# Substitutions in a minibinder against an Ilumatobacter response regulator

The target was a putative two-component response regulator from Ilumatobacter.

Target sequence: MKILIVDDDEATVTFMRLAFSGAGHDVTTATTVAAALQLAVDDPPDVVLTDLTFSEADSGGELGGGLALARALRACAPTRTAGLLAVSGADAPDMVAAVDDTGFDGFVSKPVDLASLLERVDRLAVAVAERRAAEGGIDHP

Starting binder: MPKGFIKFILRMYIARQFEKMKAMTIDERVRTARNMVRNFAYVIKFFRKNPSYDPQVLLDLIEMRKELQGTYKDLRAEQRRRKKLGIN

All structures and outcomes here are computed predictions, with no binding measurements behind them.

## R16F/Y42V/K49Y

Binder R16, in helix 1, formed a salt bridge with target D9. In helix 2, Y42 lay against target A19, L114 and L118, and K49 hydrogen-bonded to the backbone of target G22. R16F/Y42V/K49Y was predicted to destabilize the complex, so the starting design stayed. F16 touched D9 without pairing charges, V42 met target L114 and A115, and Y49 had no steady partner. The lost contacts may have added up, but no single substitution could be blamed.

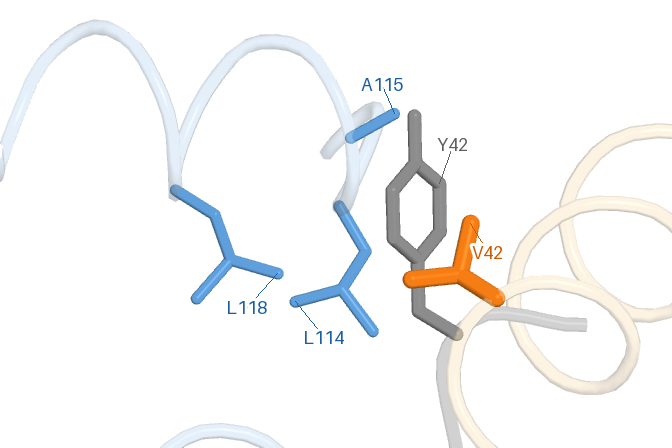
Y42V near target L114, A115 and L118 (blue), with the old side chain gray, the new one orange and the old binder overlaid on the new pose. Each close-up shows one of several predicted models, with close polar atoms joined by dashes; only those that persist from model to model count as bonds in the text.

## N35Q/F40Y/Y42S

In binder helix 2, N35 hydrogen-bonded to the backbone of target P111, F40 touched target F15, and Y42 covered target A19, L114 and L118. The prediction for N35Q/F40Y/Y42S was a less stable complex, and it was dropped. Q35 lost the hydrogen bond, Y40 still met F15, and S42 only grazed target L114 and A115. A small polar serine may have suited that nonpolar patch poorly.

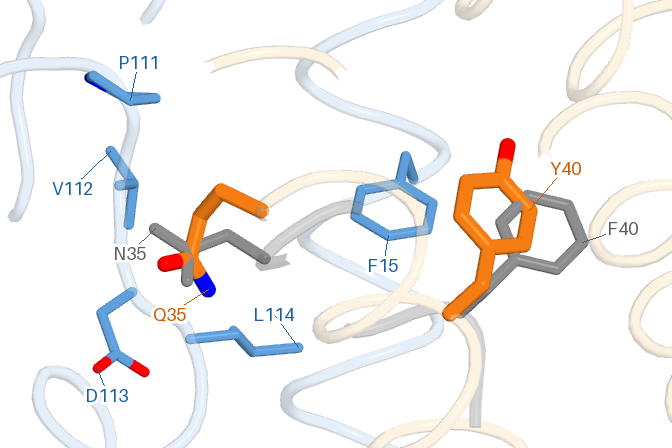
N35Q/F40Y beside target F15 and P111 through L114.

## N35A/Y42V/F46L

This variant again replaced binder N35, bonded to target P111, and Y42, beside target L114, along with F46, which touched target L18, S21 and G22. N35A/Y42V/F46L was predicted to stabilize the complex and became the best design so far. A35 rested on target P111, V42 on L114 and A115, and L46 on A19, G22 and A23. Smaller nonpolar side chains perhaps seated helix 2 better, though the credit belonged to the set.

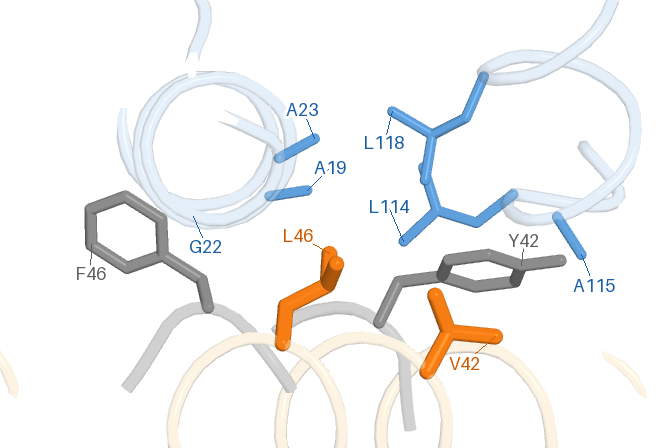
Y42V/F46L near target A19, G22, A23, L114 and A115, with the old binder overlaid on the new pose.

## M12A/R16I/L46F

Binder M12 brushed target A11, R16 paired with target D9, and L46 contacted target A19, G22 and A23. M12A/R16I/L46F left predicted stability about unchanged and was not kept. A12 and I16 made only glancing contacts, while F46 also reached target L118. Either the salt bridge contributed little, or the other changes offset its loss.

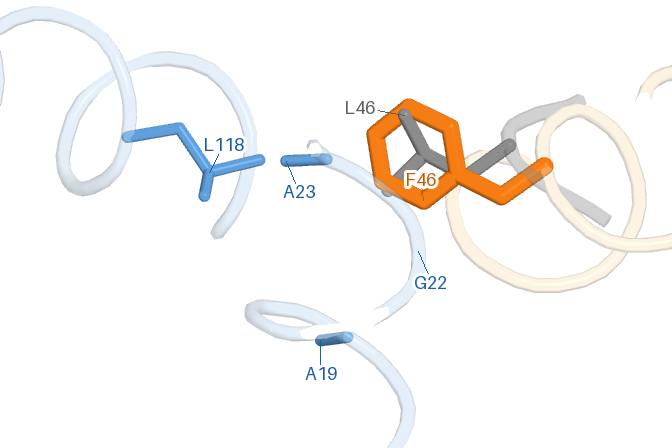
L46F with target A19, G22, A23 and L118.

## N39D

Binder N39, in helix 2, hydrogen-bonded to the backbone of target V112 and L114. N39D alone was predicted to destabilize the complex greatly and was rejected. D39 still touched L114 but lost those bonds and put a negative charge near target D113. Unlike asparagine, a charged aspartate side chain cannot donate a hydrogen bond, so poorer bonding and repulsion probably both contributed.

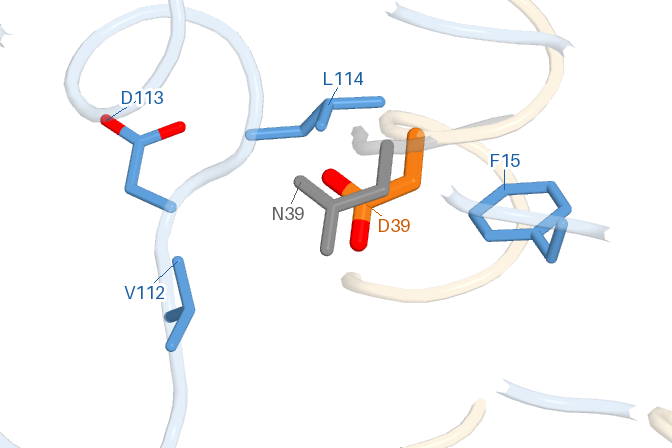
N39D among target F15, V112, D113 and L114.

## L10I/Y13E/Y53A

In binder helix 1, L10 touched target F15 and L18, and Y13 lay across target A11, T12 and F15. The binder's loop residue Y53 hydrogen-bonded to the backbone of target S21 and G22. Strong destabilization was predicted for L10I/Y13E/Y53A, which was discarded. I10 kept only F15, A53 lost steady contact, and E13 touched A11 while approaching the like charge of target D9. Trading an aromatic ring for an acid plausibly explained part of the loss.

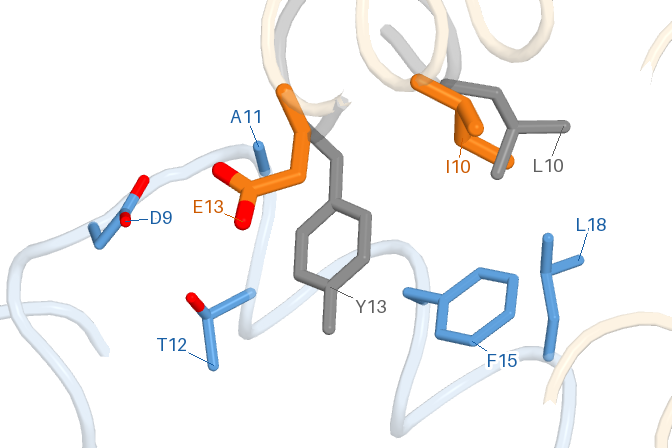
L10I/Y13E facing target D9, A11, T12, F15 and L18.

## F47L

Binder F47, late in helix 2, leaned on target L18. F47L was predicted to stabilize the complex and was carried forward in the best design so far. L47 only skimmed target L18 and G22, while binder Y53 gained contact with L18. The smaller side chain may have helped indirectly, by making room for the loop.

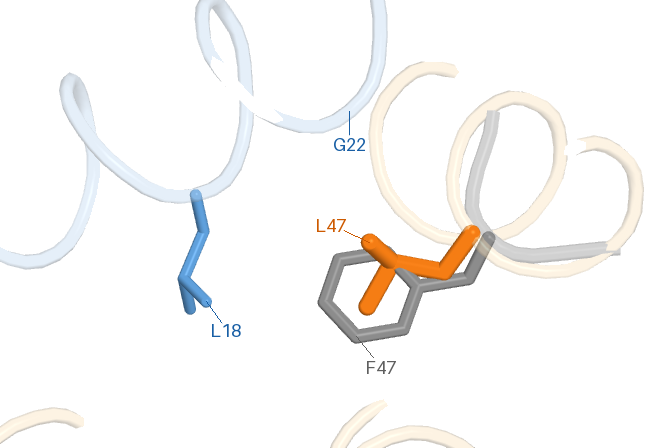
F47L next to target L18 and G22.

## A35G/V42H/N50H

Binder A35 touched target P111, V42 touched target L114, and the loop residue N50 grazed target G22. With A35G/V42H/N50H, the modelled complex was destabilized, and the variant was set aside. G35 lost P111, although H42 contacted target L114 and A115 and H50 settled against G22. Glycine's weak helix preference, or a polar ring on a nonpolar patch, may have outweighed the added contact.

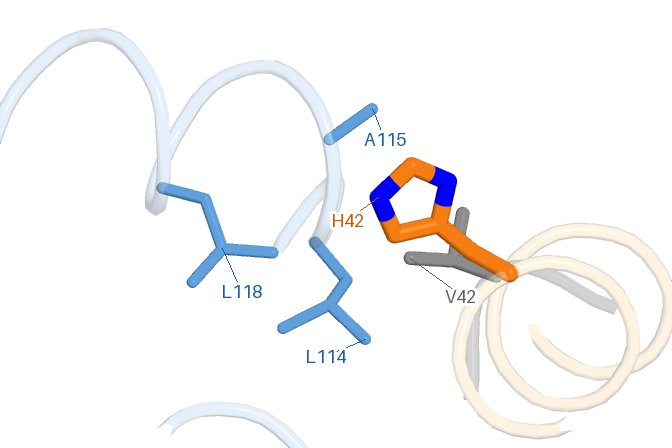
V42H beside target L114, A115 and L118.

## Y13F/N39E/N50G

Binder Y13 covered target A11, T12 and F15, N39 bonded to the backbone of target V112 and L114, and N50 brushed target G22. Y13F/N39E/N50G was predicted to destabilize the complex severely and was not kept. F13 retained only A11, and G50 still brushed G22. E39 kept the L114 bond, lost the V112 bond and sat near target D113. The resemblance to N39D suggested charge repulsion again, though the missing tyrosine hydroxyl may also have mattered.

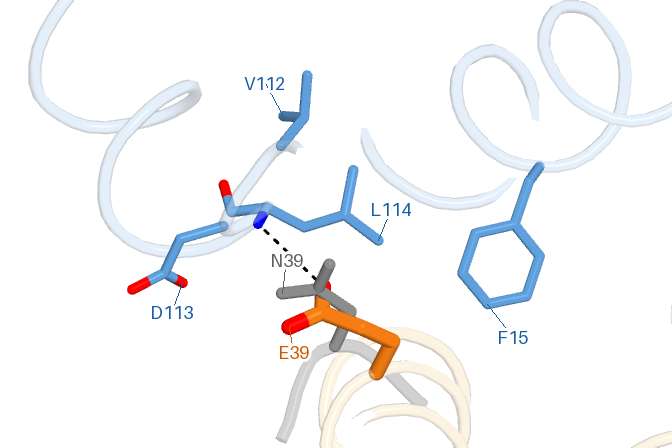
N39E with target F15, V112, D113 and L114.

## Y13H/R31V/L46F

Binder Y13 spanned target A11, T12 and F15, R31 in helix 2 just reached target P111, and L46 met target A19, G22 and A23. Y13H/R31V/L46F brought a large predicted destabilization and was dropped. H13 held only A11, V31 remained marginal, and F46 exchanged A19 for target L118. Since L46F had been tolerated in another combination, the reduced reach at position 13 was the likeliest cause.

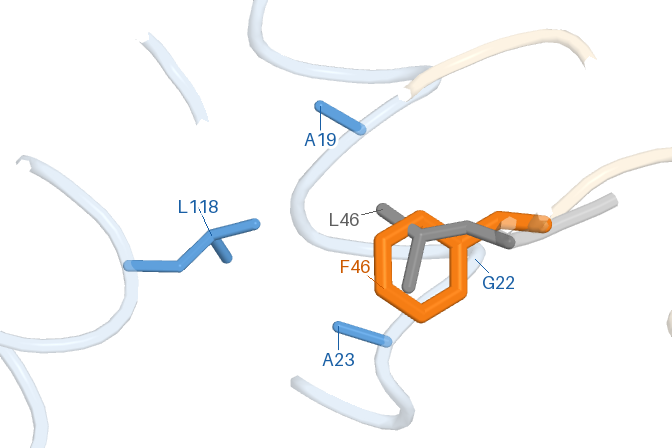
L46F near target A19, G22, A23 and L118.

## I9D/V43R/L46N

Binder I9, in helix 1, touched target A11 and T14. In helix 2, V43 sat on target F15 and A19, and L46 on target A19, G22 and A23. I9D/V43R/L46N was predicted to destabilize the complex greatly and was rejected. The variant could not be placed reliably on the target, so its contacts were unknown. Charged and polar groups are costly to bury and probably disrupted the nonpolar binding face.

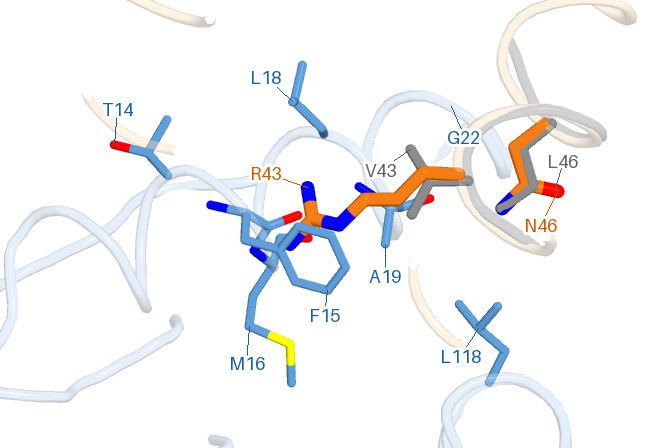
V43R/L46N near target F15, L18, A19 and G22, with the variant overlaid on the earlier design's pose.

## Y53F

In the best design so far, binder Y53 rested against target L18 and S21. Y53F was predicted neither to stabilize nor to destabilize the complex appreciably, and tyrosine stayed. F53 kept those contacts and added target G22, while binder L10 lost L18. The hydroxyl appeared dispensable here.

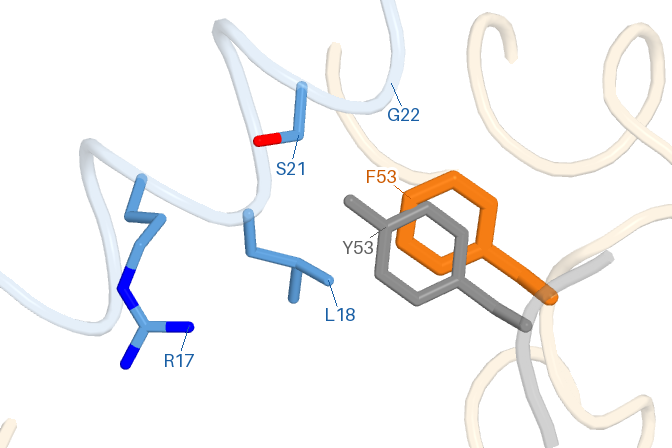
Y53F alongside target R17, L18, S21 and G22.

## T32L/A35L/F40Y

Along binder helix 2, T32 grazed target P111, A35 rested on it, and F40 met target F15. Modelling indicated that T32L/A35L/F40Y destabilized the complex, so it was not adopted. Both leucines contacted P111, L35 also reached target D113, and Y40 stayed on F15, but binder Y53 lost target L18. These contacts did not clearly explain the result.

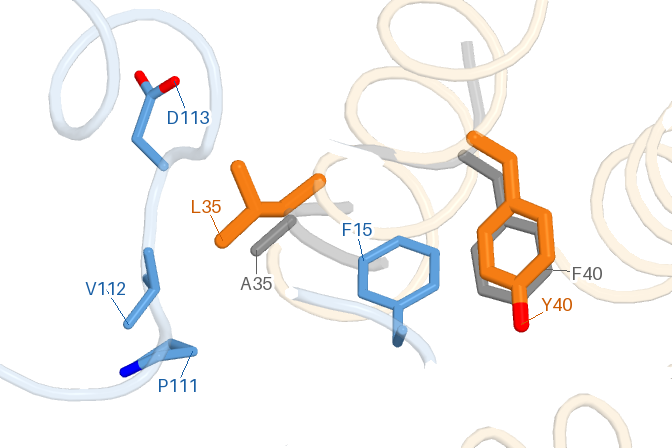
A35L/F40Y facing target F15, P111, V112 and D113.

## V42L/V43F/N50S

Binder V42 touched target L114, V43 lay on target F15 and A19, and N50 skimmed target G22. V42L/V43F/N50S was predicted to destabilize the complex strongly and was discarded. L42 added target A115 and F43 added target L18, while S50 had no lasting contact. Elsewhere, binder N39, L46 and Y53 lost target F15, A19 and L18, respectively. The extra bulk may have wedged neighboring residues away from the surface.

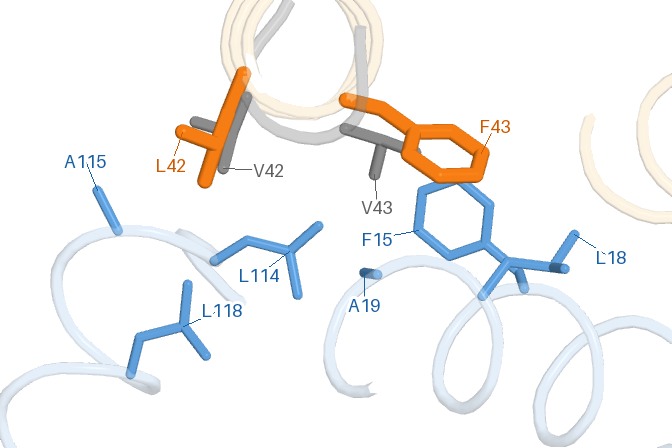
V42L/V43F against target F15, L18, A19, L114 and A115.

## K3P

Binder K3, in the N-terminal loop, had no consistent contact with the target. K3P made essentially no difference to predicted stability and was not retained. P3 found no partner either, suggesting that this position lay outside the interface.

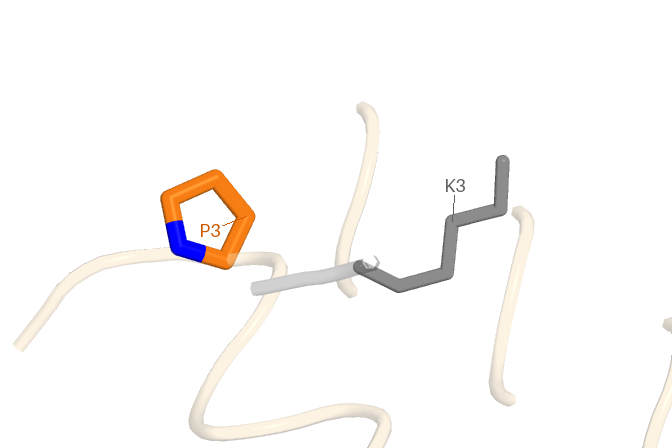
K3P, with the old binder overlaid on the new pose and no target residue close enough to draw.

## Y13I/R16I/F40L

Binder Y13 contacted target A11, T12 and F15, R16 paired with target D9, and F40 touched target F15. For Y13I/R16I/F40L, the prediction was a greatly destabilized complex, and the variant was dropped. I13 met target E10, A11 and T14 but missed F15, I16 disengaged, and L40 kept F15. Binder K20 took over the salt bridge to D9, while binder I9 and L10 lost contacts. Losing the tyrosine may have unseated helix 1, although its effect was not isolated.

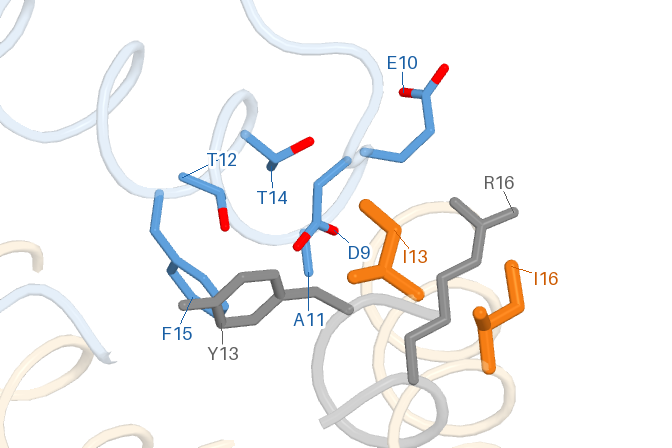
Y13I/R16I near target D9, E10, A11, T12, T14 and F15.

## N35A/Y42V/F46L/F47L

The best design overall combined N35A/Y42V/F46L with F47L. It was predicted to form a far more stable complex than the starting binder, and its interface was modelled with confidence.

Final binder: MPKGFIKFILRMYIARQFEKMKAMTIDERVRTARAMVRNFAVVIKLLRKNPSYDPQVLLDLIEMRKELQGTYKDLRAEQRRRKKLGIN

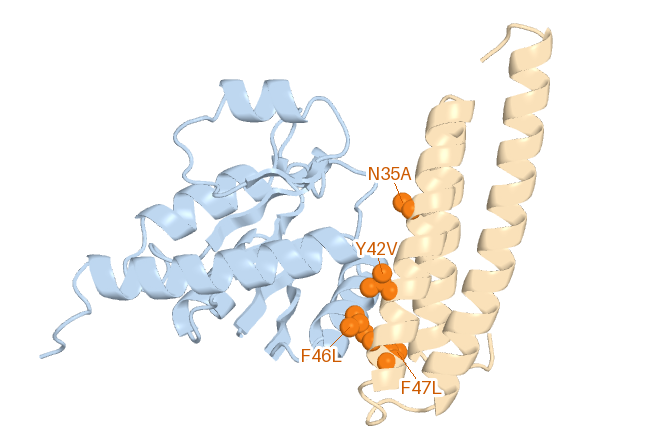
The whole final complex, with the target pale blue, the binder pale orange and the N35A/Y42V/F46L/F47L side chains as orange spheres.

## What the target wants from a binder

The predictions favored a nonpolar face around target F15, L18 and A19, supplied by binder L10, Y13, F40, V43 and L46, with I9 alongside. Helix 2 did best with modest side chains: alanine at 35, valine at 42 and 43, and leucine at 46 and 47. Among these, only the benefit of F47L was isolated. Either tyrosine or phenylalanine served at binder position 53.

The clearest polar preference was for binder N39, whose neutral amide bonded to the backbone of target V112 and L114. Tyrosine also appeared favored at binder position 13, since every variant replacing it lost that position's contact with target T12 and F15 and fared far worse, though always with other substitutions present. Binder R16 and R38 paired with target D9 and D113, but R16 was replaceable in one combination and R38 was never varied.

The predictions argued against acids near target D9 or D113, charged or polar replacements on the nonpolar face, and extra bulk around binder position 43.